Mutating an antibody against a Bacillota HNH endonuclease domain protein

The target was an AI2M/AI1M-like HNH endonuclease domain-containing protein from Bacillota, possibly just one domain of it: MIHKQKFYLKKPTLGLRLKNNKCEWCGKETNNLKVYQVKKLKDLIDEYAWHVFMKSINRKTLVVCNECFEKINNSNEE

The starting binder was an antibody Fv with these heavy and light chains: VH: EVQLVESGGGLVQPGGSLRLSCAASGFTFDEAGMHWVRQSPGKGLEWVARIYTYSGNTRYADSVKGRFTISADTSKNTAYLQMNSLRAEDTAIYYCSRTTFFGPEYIDYWGQGTLVTVSS VL: DIQMTQSPILLSASVGDRVTITCRASQDILSFLAWYQQRTNGSPRLLIYSADVLQSGVPSRFSGSRSGTDFTLTISSLQPEDIADYYCQQYYSGPYTFGAGTKVEIK

The two are predicted to dock like this:
């Protein structure tokens, strides 16, 4: 499943990704999605799997469910 | 099919060292989170260490920090746990395990385990 | 560290019974909880992740639920092959801690 997301995407807009009703990190189907955003991909130190993923697909954004958004933000405080 | 095969367990005296290996197959190893989890009658299941193979970043449980080193060789699809300054309380079955690459860090595959016994 | 308190320690039930195992987290972990099955002489096997999502290949008699920091694994109709130890694990924040386990047996 995860590899399919990586390879089948033709560069959809953020709006289309929000309409997919799917968390891009955990795969949960939900219409309650948030956007996690970083300023520059090159500044990421690859400590977290979601940062490595975002660099691999060259995207500064990750569309995620509330719980993944909360976990990502809490992990960044560590 | 995902396979994780641990090796390197055995009997060792306190203060000694062992190196555990985990040979992986059936998935893209350089995109994985690899973990060691141990199981003992006294402490049950205890997470030990994790490495992200794609970055080399590591984390350790406080009980093993400074004594154990997790590593990975992506050319051999193998993760390692170097265990130094072993203590009786390190006696356990050591499992190699994997988390999904692009997802939350739940373990979806476990190896068969390798027994480490630390005893005089 | 996040403590996972699992109960009961031992559960004896008859084939066909509905079996419920609980796990309580010492702090909020959202839905980042997994359930594992370990049969005698076997390795742990993932049953449920994200508190209530059934892993592929796991029989539909297994289910999970969450109420706040309380998590439940349910086997709707116990089968002989379900004799095993069951563990919860939080994966919200490292170190990823486990419950002490529940032994399920047929009486």
């Amino acid at each position: 499943m995860i590899h399919k997301q990586k390879f089948y995407l033709k560069k959809p807009t953020l709006g289309l990704r929000l309409k997919n009703n799917k968390c891009e990190w955990c795969g949960k189907e939900t219409n309650n999605l948030k956007v996690y955003q970083v300023k520059k991909l090159k500044d990421l130190i690859d400590e977290y799997a979601w940062h490595v993923f975002m660099k691999s697909i060259n995207r500064k954004t990750l569309v995620v469910c509330n719980e993944c958004f909360e976990k990502i933000n809490n992990s960044n405080e560590e | 099919e995902v396979q994780l095969v641990e090796s390197g367990g055995g009997l060792v005296q306190p203060g000694g060292s062992l190196r555990l290996s985990c040979a992986a197959s059936g998935f893209t190893f350089d995109e994985a989170g690899m973990h060691w989890v141990r199981q003992s009658p006294g402490k049950g299941l205890e997470w030990v260490a994790r490495i992200y193979t794609y970055s080399g970043n590591t984390r350790y449980a406080d009980s093993v920090k400074g004594r154990f080193t997790i590593s990975a060789d992506t050319s051999k699809n193998t993760a390692y746990l170097q265990m130094n300054s072993l203590r009786a309380e390190d006696t356990a079955i050591y499992y190699c395990s994997r988390t999904t690459f692009f997802g939350p860090e739940y373990i979806d595959y476990w190896g068969q385990g390798t027994l480490v016994t630390v005893s005089s | 560290d996040i403590q996972m308190t699992q109960s009961p320690i031992l559960l004896s039930a008859s084939v066909g019974d509905r079996v419920t195992i609980t796990c309580r987290a010492s702090q909020d972990i959202l839905s980042f909880l997994a359930w594992y099955q370990q049969r005698t002489n076997g390795s742990p096997r993932l049953l449920i992740y994200s508190a209530d999502v059934l892993q592929s290949g796991v029989p539909s008699r297994f289910s999970g639920s969450r109420s706040g920091t309380d998590f439940t694994l349910t086997i709707s109709s116990l089968q002989p092959e379900d004799i095993a130890d069951y563990y919860c694990q939080q994966y919200y924040s490292g170190p990823y801690t486990f419950g002490a386990g529940t032994k399920v047996e047929i009486k």

Residues are numbered sequentially along each chain, not by an antibody convention. Every structure and binding effect described here was predicted by computer, and none was measured at the bench.

The site combined helical residues of the target, including V52, F53, E67, E70, K71 and N74, with its loop residues W25, C26 and D46 to Y48. Heavy CDR-H2 lay along that last stretch, where heavy R59 formed a salt bridge with target E47, while CDR-H3 rested on target W25, C26 and F53. The light chain covered target E67 to N74, with light L30, S31, F32 and R66 converging on E67.

The first step changed S to Y at light position 31, and predicted affinity decreased. The serine had hydrogen-bonded to target E67 through both backbone and side chain. The variant could not be placed reliably on the target, but a bulky ring plausibly fitted poorly where a small polar group had sat. The starting design remained the current lead.

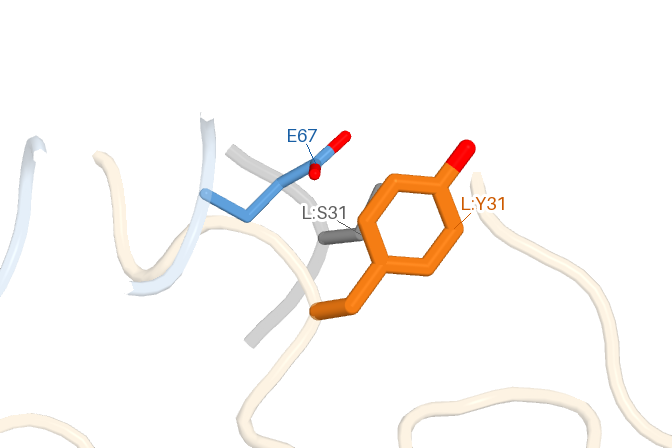
S to Y at light position 31, with the old side chain gray, the new one orange and target E67 blue. Throughout, dashed lines are the polar contacts of just the one model drawn; a bond that most other predictions lack is treated as absent in the text.

Next, T to L at heavy position 100 was predicted to be neutral. Neither residue touched the target consistently. Neighboring heavy F101 gained a contact with target F53, but this brought no clear advantage, and the mutation was not kept.

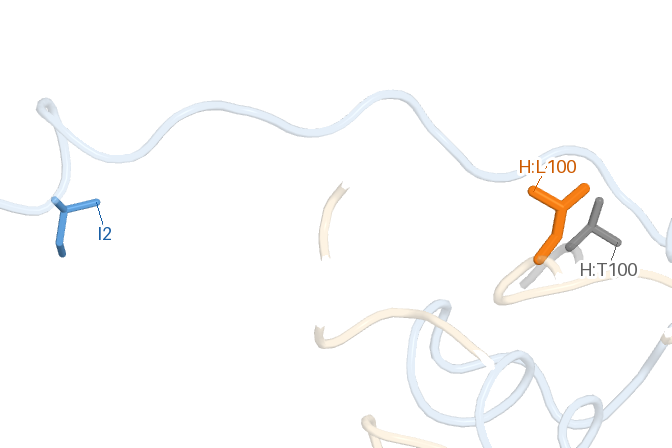
T to L at heavy position 100, shown with target I2.

G to E at heavy position 103 was expected to hurt. The glycine had only grazed target W25, and no dependable complex emerged with glutamate. Glycine needs little room and allows unusual backbone angles, either of which may have mattered in CDR-H3.

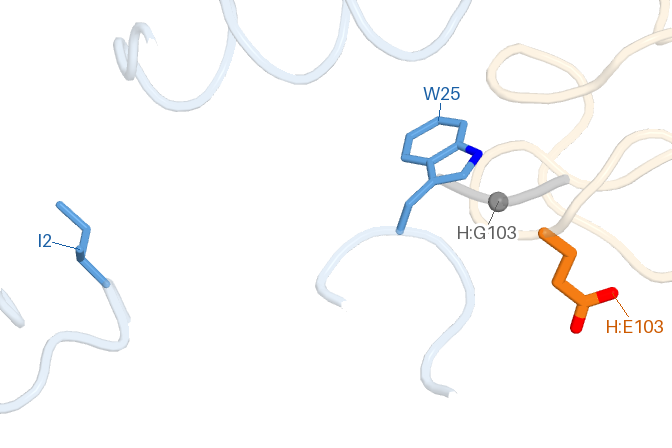
G to E at heavy position 103, with target I2 and W25.

With Y to W at light position 91, computed binding stayed about level, and the current lead stood. Both residues hydrogen-bonded to target K71 through their backbone, which probably explains why exchanging the aromatic side chain mattered little.

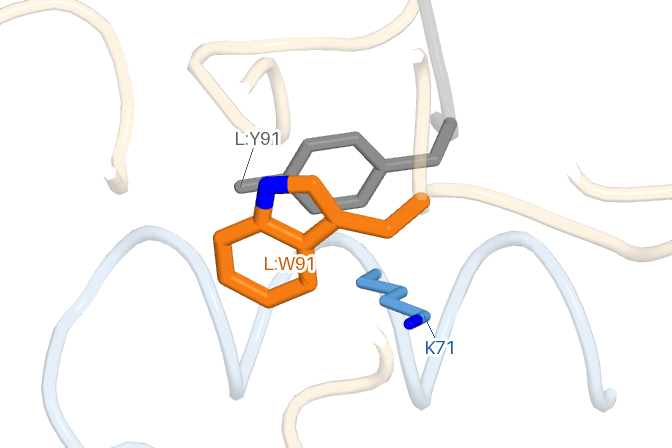
Y to W at light position 91, with target K71.

The following step combined F to M at heavy position 102, S to G at light position 31 and Y to N at light position 92. Together they were predicted to be deleterious. Heavy F102 had rested against target W25 and F53, while light S31 and Y92 had hydrogen-bonded to target E67 and N74, respectively. The new contacts were uncertain, and no single mutation could be blamed.

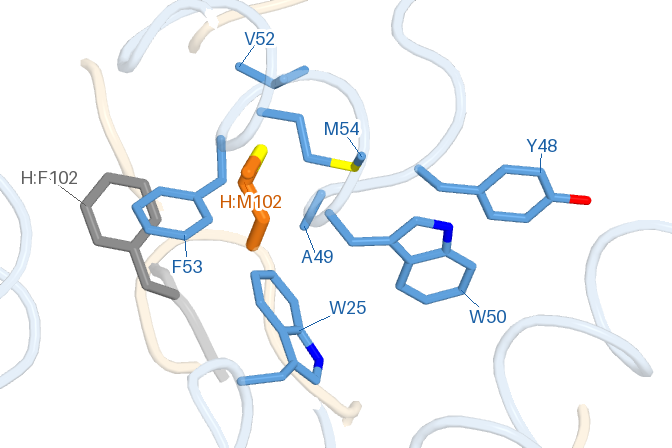
F to M at heavy position 102, overlaid on the earlier design's pose, among target residues including W25 and F53.

Changing L to Q at light position 30 sent computed binding down. The leucine had lain against target E67 and E70, whose side chains offer nonpolar carbons beneath their charged tips. Polar glutamine may have covered that surface less well, although its placement was unresolved.

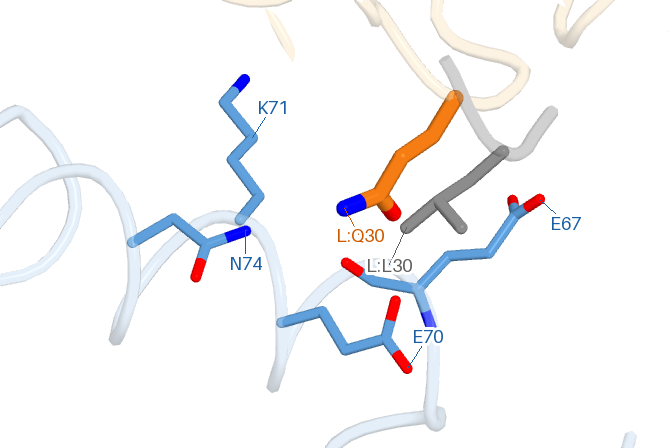
L to Q at light position 30, with target E67, E70, K71 and N74.

Predicted affinity decreased with G to D at heavy position 103. No trustworthy model showed what replaced the glycine's faint touch on target W25. Aspartate is shorter than glutamate, so shortening the acid was no remedy; charge, crowding and backbone strain all remained possible causes.

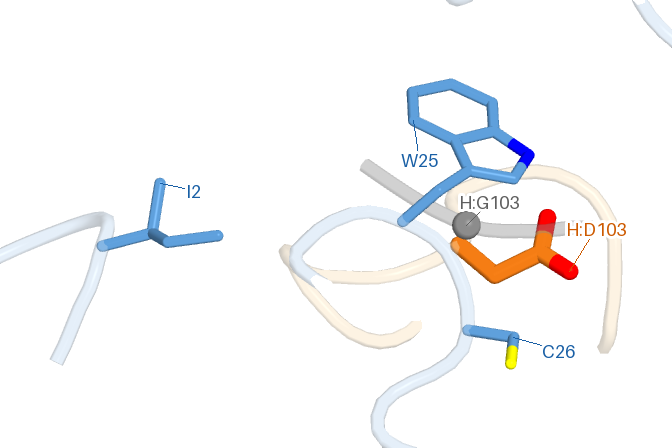
G to D at heavy position 103, with target I2, W25 and C26.

Another step joined T to M at heavy position 100, F to V at heavy position 102 and S to N at light position 31. The set was predicted to be neutral and was not retained. Heavy M100 made no lasting contact, heavy V102 still met target W25 and F53, and heavy F101 also reached F53. Light N31 touched target E67 without the serine's hydrogen bonds, and light R66 lost its salt bridge to that glutamate. Gains may have offset losses, but those polar bonds appeared dispensable in this combination.

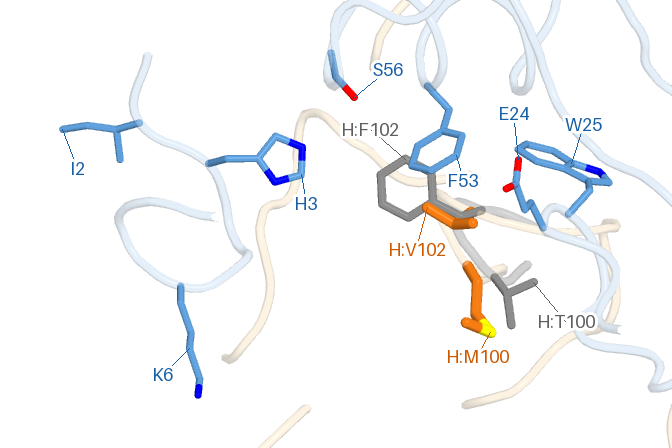
F to V at heavy position 102 and T to M at heavy position 100, with target residues including W25, F53 and S56.

F to T at heavy position 102, G to H at heavy position 103 and Y to R at light position 92 were jointly expected to hurt. The original residues had met target W25, F53 and N74, and the variant had no convincing bound arrangement. The result fitted a preference for glycine at heavy position 103 without isolating it.

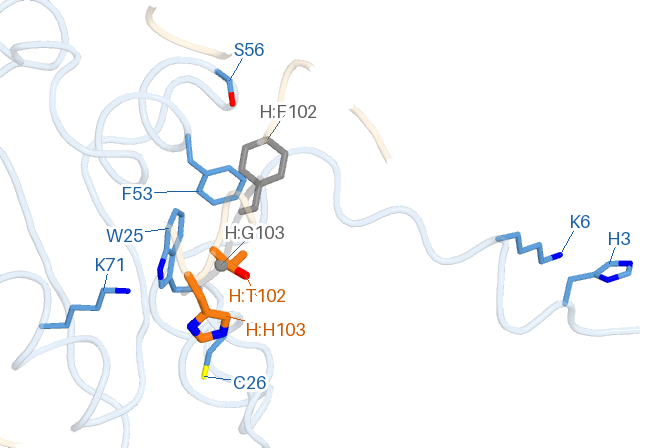
F to T at heavy position 102 and G to H at heavy position 103, with target residues including W25, C26 and F53.

G to S at heavy position 33 was predicted to be beneficial, and this variant became the current lead. Neither residue made a stable contact with the target, so the contacts did not explain the gain. Serine might have steadied CDR-H1.

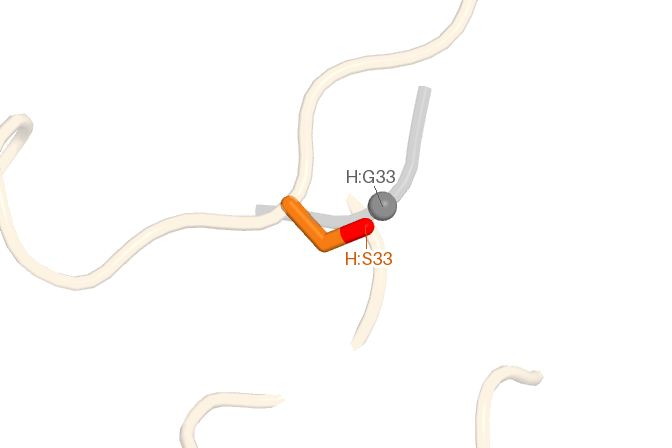
G to S at heavy position 33, with no target residue near enough to draw.

On that background, L to G at light position 30 made predicted affinity decrease sharply. It removed the side chain that had covered target E67 and E70, and the binder could no longer be positioned with confidence. Alongside the glutamine result, this suggested a need for nonpolar bulk here.

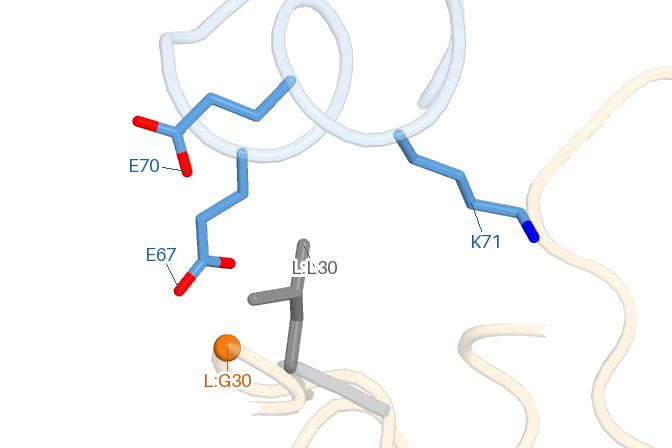
L to G at light position 30, with target E67, E70 and K71.

N to V at heavy position 57 left computed binding essentially unchanged and was not adopted. Asparagine had touched target D46 and hydrogen-bonded to its backbone. Valine kept the contact without the bond, suggesting that the bond contributed little overall, as can happen when water is an equally good partner.

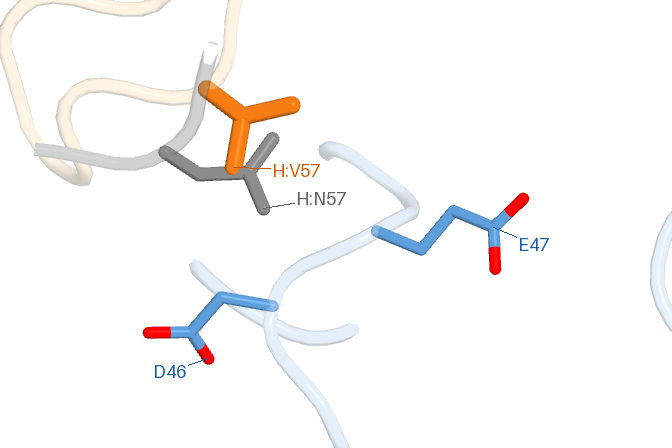
N to V at heavy position 57, with target D46 and E47.

Then came Y to E at heavy position 54, N to R at heavy position 57 and L to E at light position 30, and computed binding went down steeply. The old residues had contacted target V52, D46, and the E67 and E70 pair, respectively. A glutamate at light position 30 could have been repelled by that acidic pair, but with simultaneous changes and no reliable structure, this remained an inference.

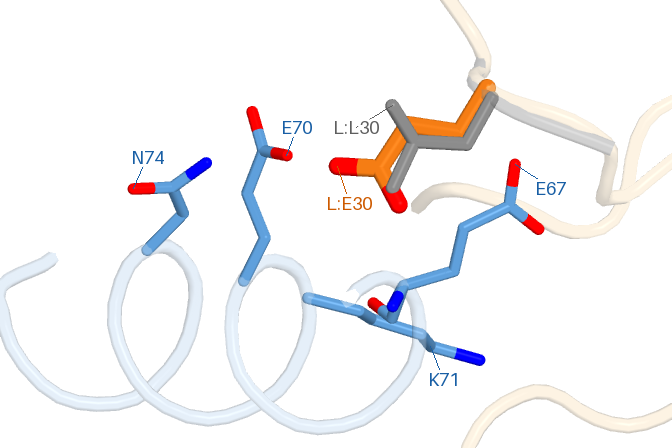
L to E at light position 30, overlaid on the earlier design's pose, with target E67, E70, K71 and N74.

With F to L at heavy position 101, predicted affinity increased greatly, and the mutation joined heavy S33 in the current lead. Phenylalanine had made no consistent contact, whereas leucine settled against target A49. Elsewhere, heavy R50 gained a hydrogen bond to the backbone of target E47, and heavy Y52 and F102 picked up contacts with target Y48 and S56, respectively. The smaller, branched side chain may have let the heavy loops seat more closely.

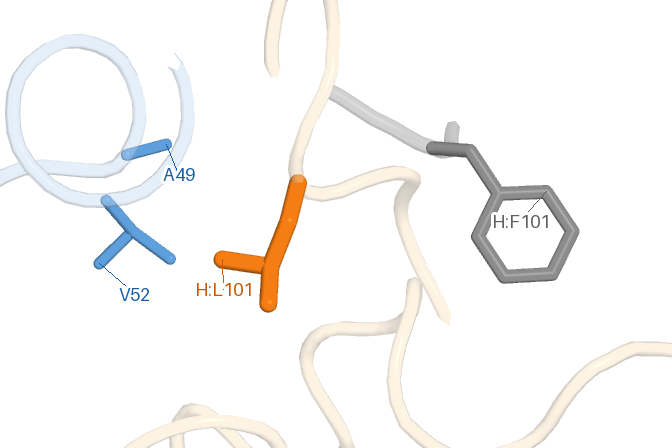
F to L at heavy position 101, with the old binder overlaid on the new pose beside target A49 and V52.

T to R at heavy position 100, G to I at light position 94 and P to D at light position 95 were together expected to help, and all were kept. Light I94 reached target Y48, offering its ring a nonpolar partner that glycine could not provide. The other two positions had no steady contact before or after. Heavy Y52 gained a hydrogen bond to the backbone of target E47, heavy E105 gained one to target W25, and heavy F102 met target V52. Meanwhile, heavy P104 left target W25, and light Y91 lost its backbone bond to target K71. No mutation was tested alone, so the credit belonged to the set.

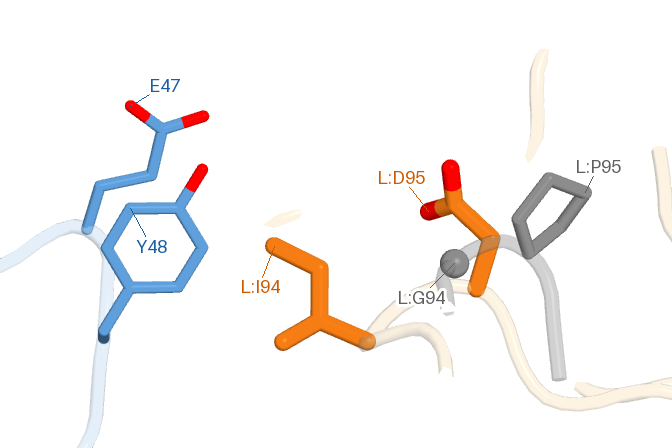
G to I at light position 94 and P to D at light position 95, with target E47 and Y48.

The best design overall thus carried heavy S33, R100 and L101 with light I94 and D95. Its predicted binding was far better than that of the starting design, and its interface was modelled with confidence.

Its sequences were: VH: EVQLVESGGGLVQPGGSLRLSCAASGFTFDEASMHWVRQSPGKGLEWVARIYTYSGNTRYADSVKGRFTISADTSKNTAYLQMNSLRAEDTAIYYCSRTRLFGPEYIDYWGQGTLVTVSS VL: DIQMTQSPILLSASVGDRVTITCRASQDILSFLAWYQQRTNGSPRLLIYSADVLQSGVPSRFSGSRSGTDFTLTISSLQPEDIADYYCQQYYSIDYTFGAGTKVEIK

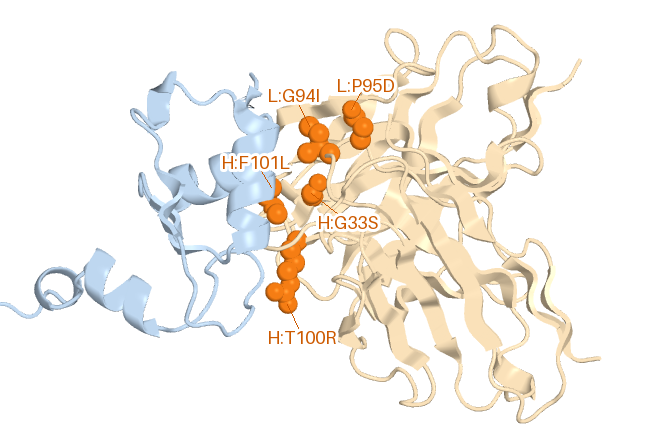
The whole final complex, with the target pale blue, the binder pale orange and side chains that differ from the start as orange spheres.

For this target, the predictions favored nonpolar packing supported by polar bonds. Leucine at heavy 101 and a hydrophobic residue at heavy 102 covered the target helix from A49 to S56, with light I94 beside target Y48. Heavy R50, Y52 and R59 held target E47, and heavy E105 engaged target W25 and K71. Around target E67, the favored arrangement was leucine at light 30 and a small polar residue at light 31, backed by light F32 and R66, while light Y92 bonded to target N74. Serine was preferred to glycine at heavy 33, and heavy 57, heavy 100 and light 91 allowed some variation. The predictions argued against replacing heavy G103, especially with an acid, against tyrosine at light 31, and against making light 30 polar or stripping away its side chain.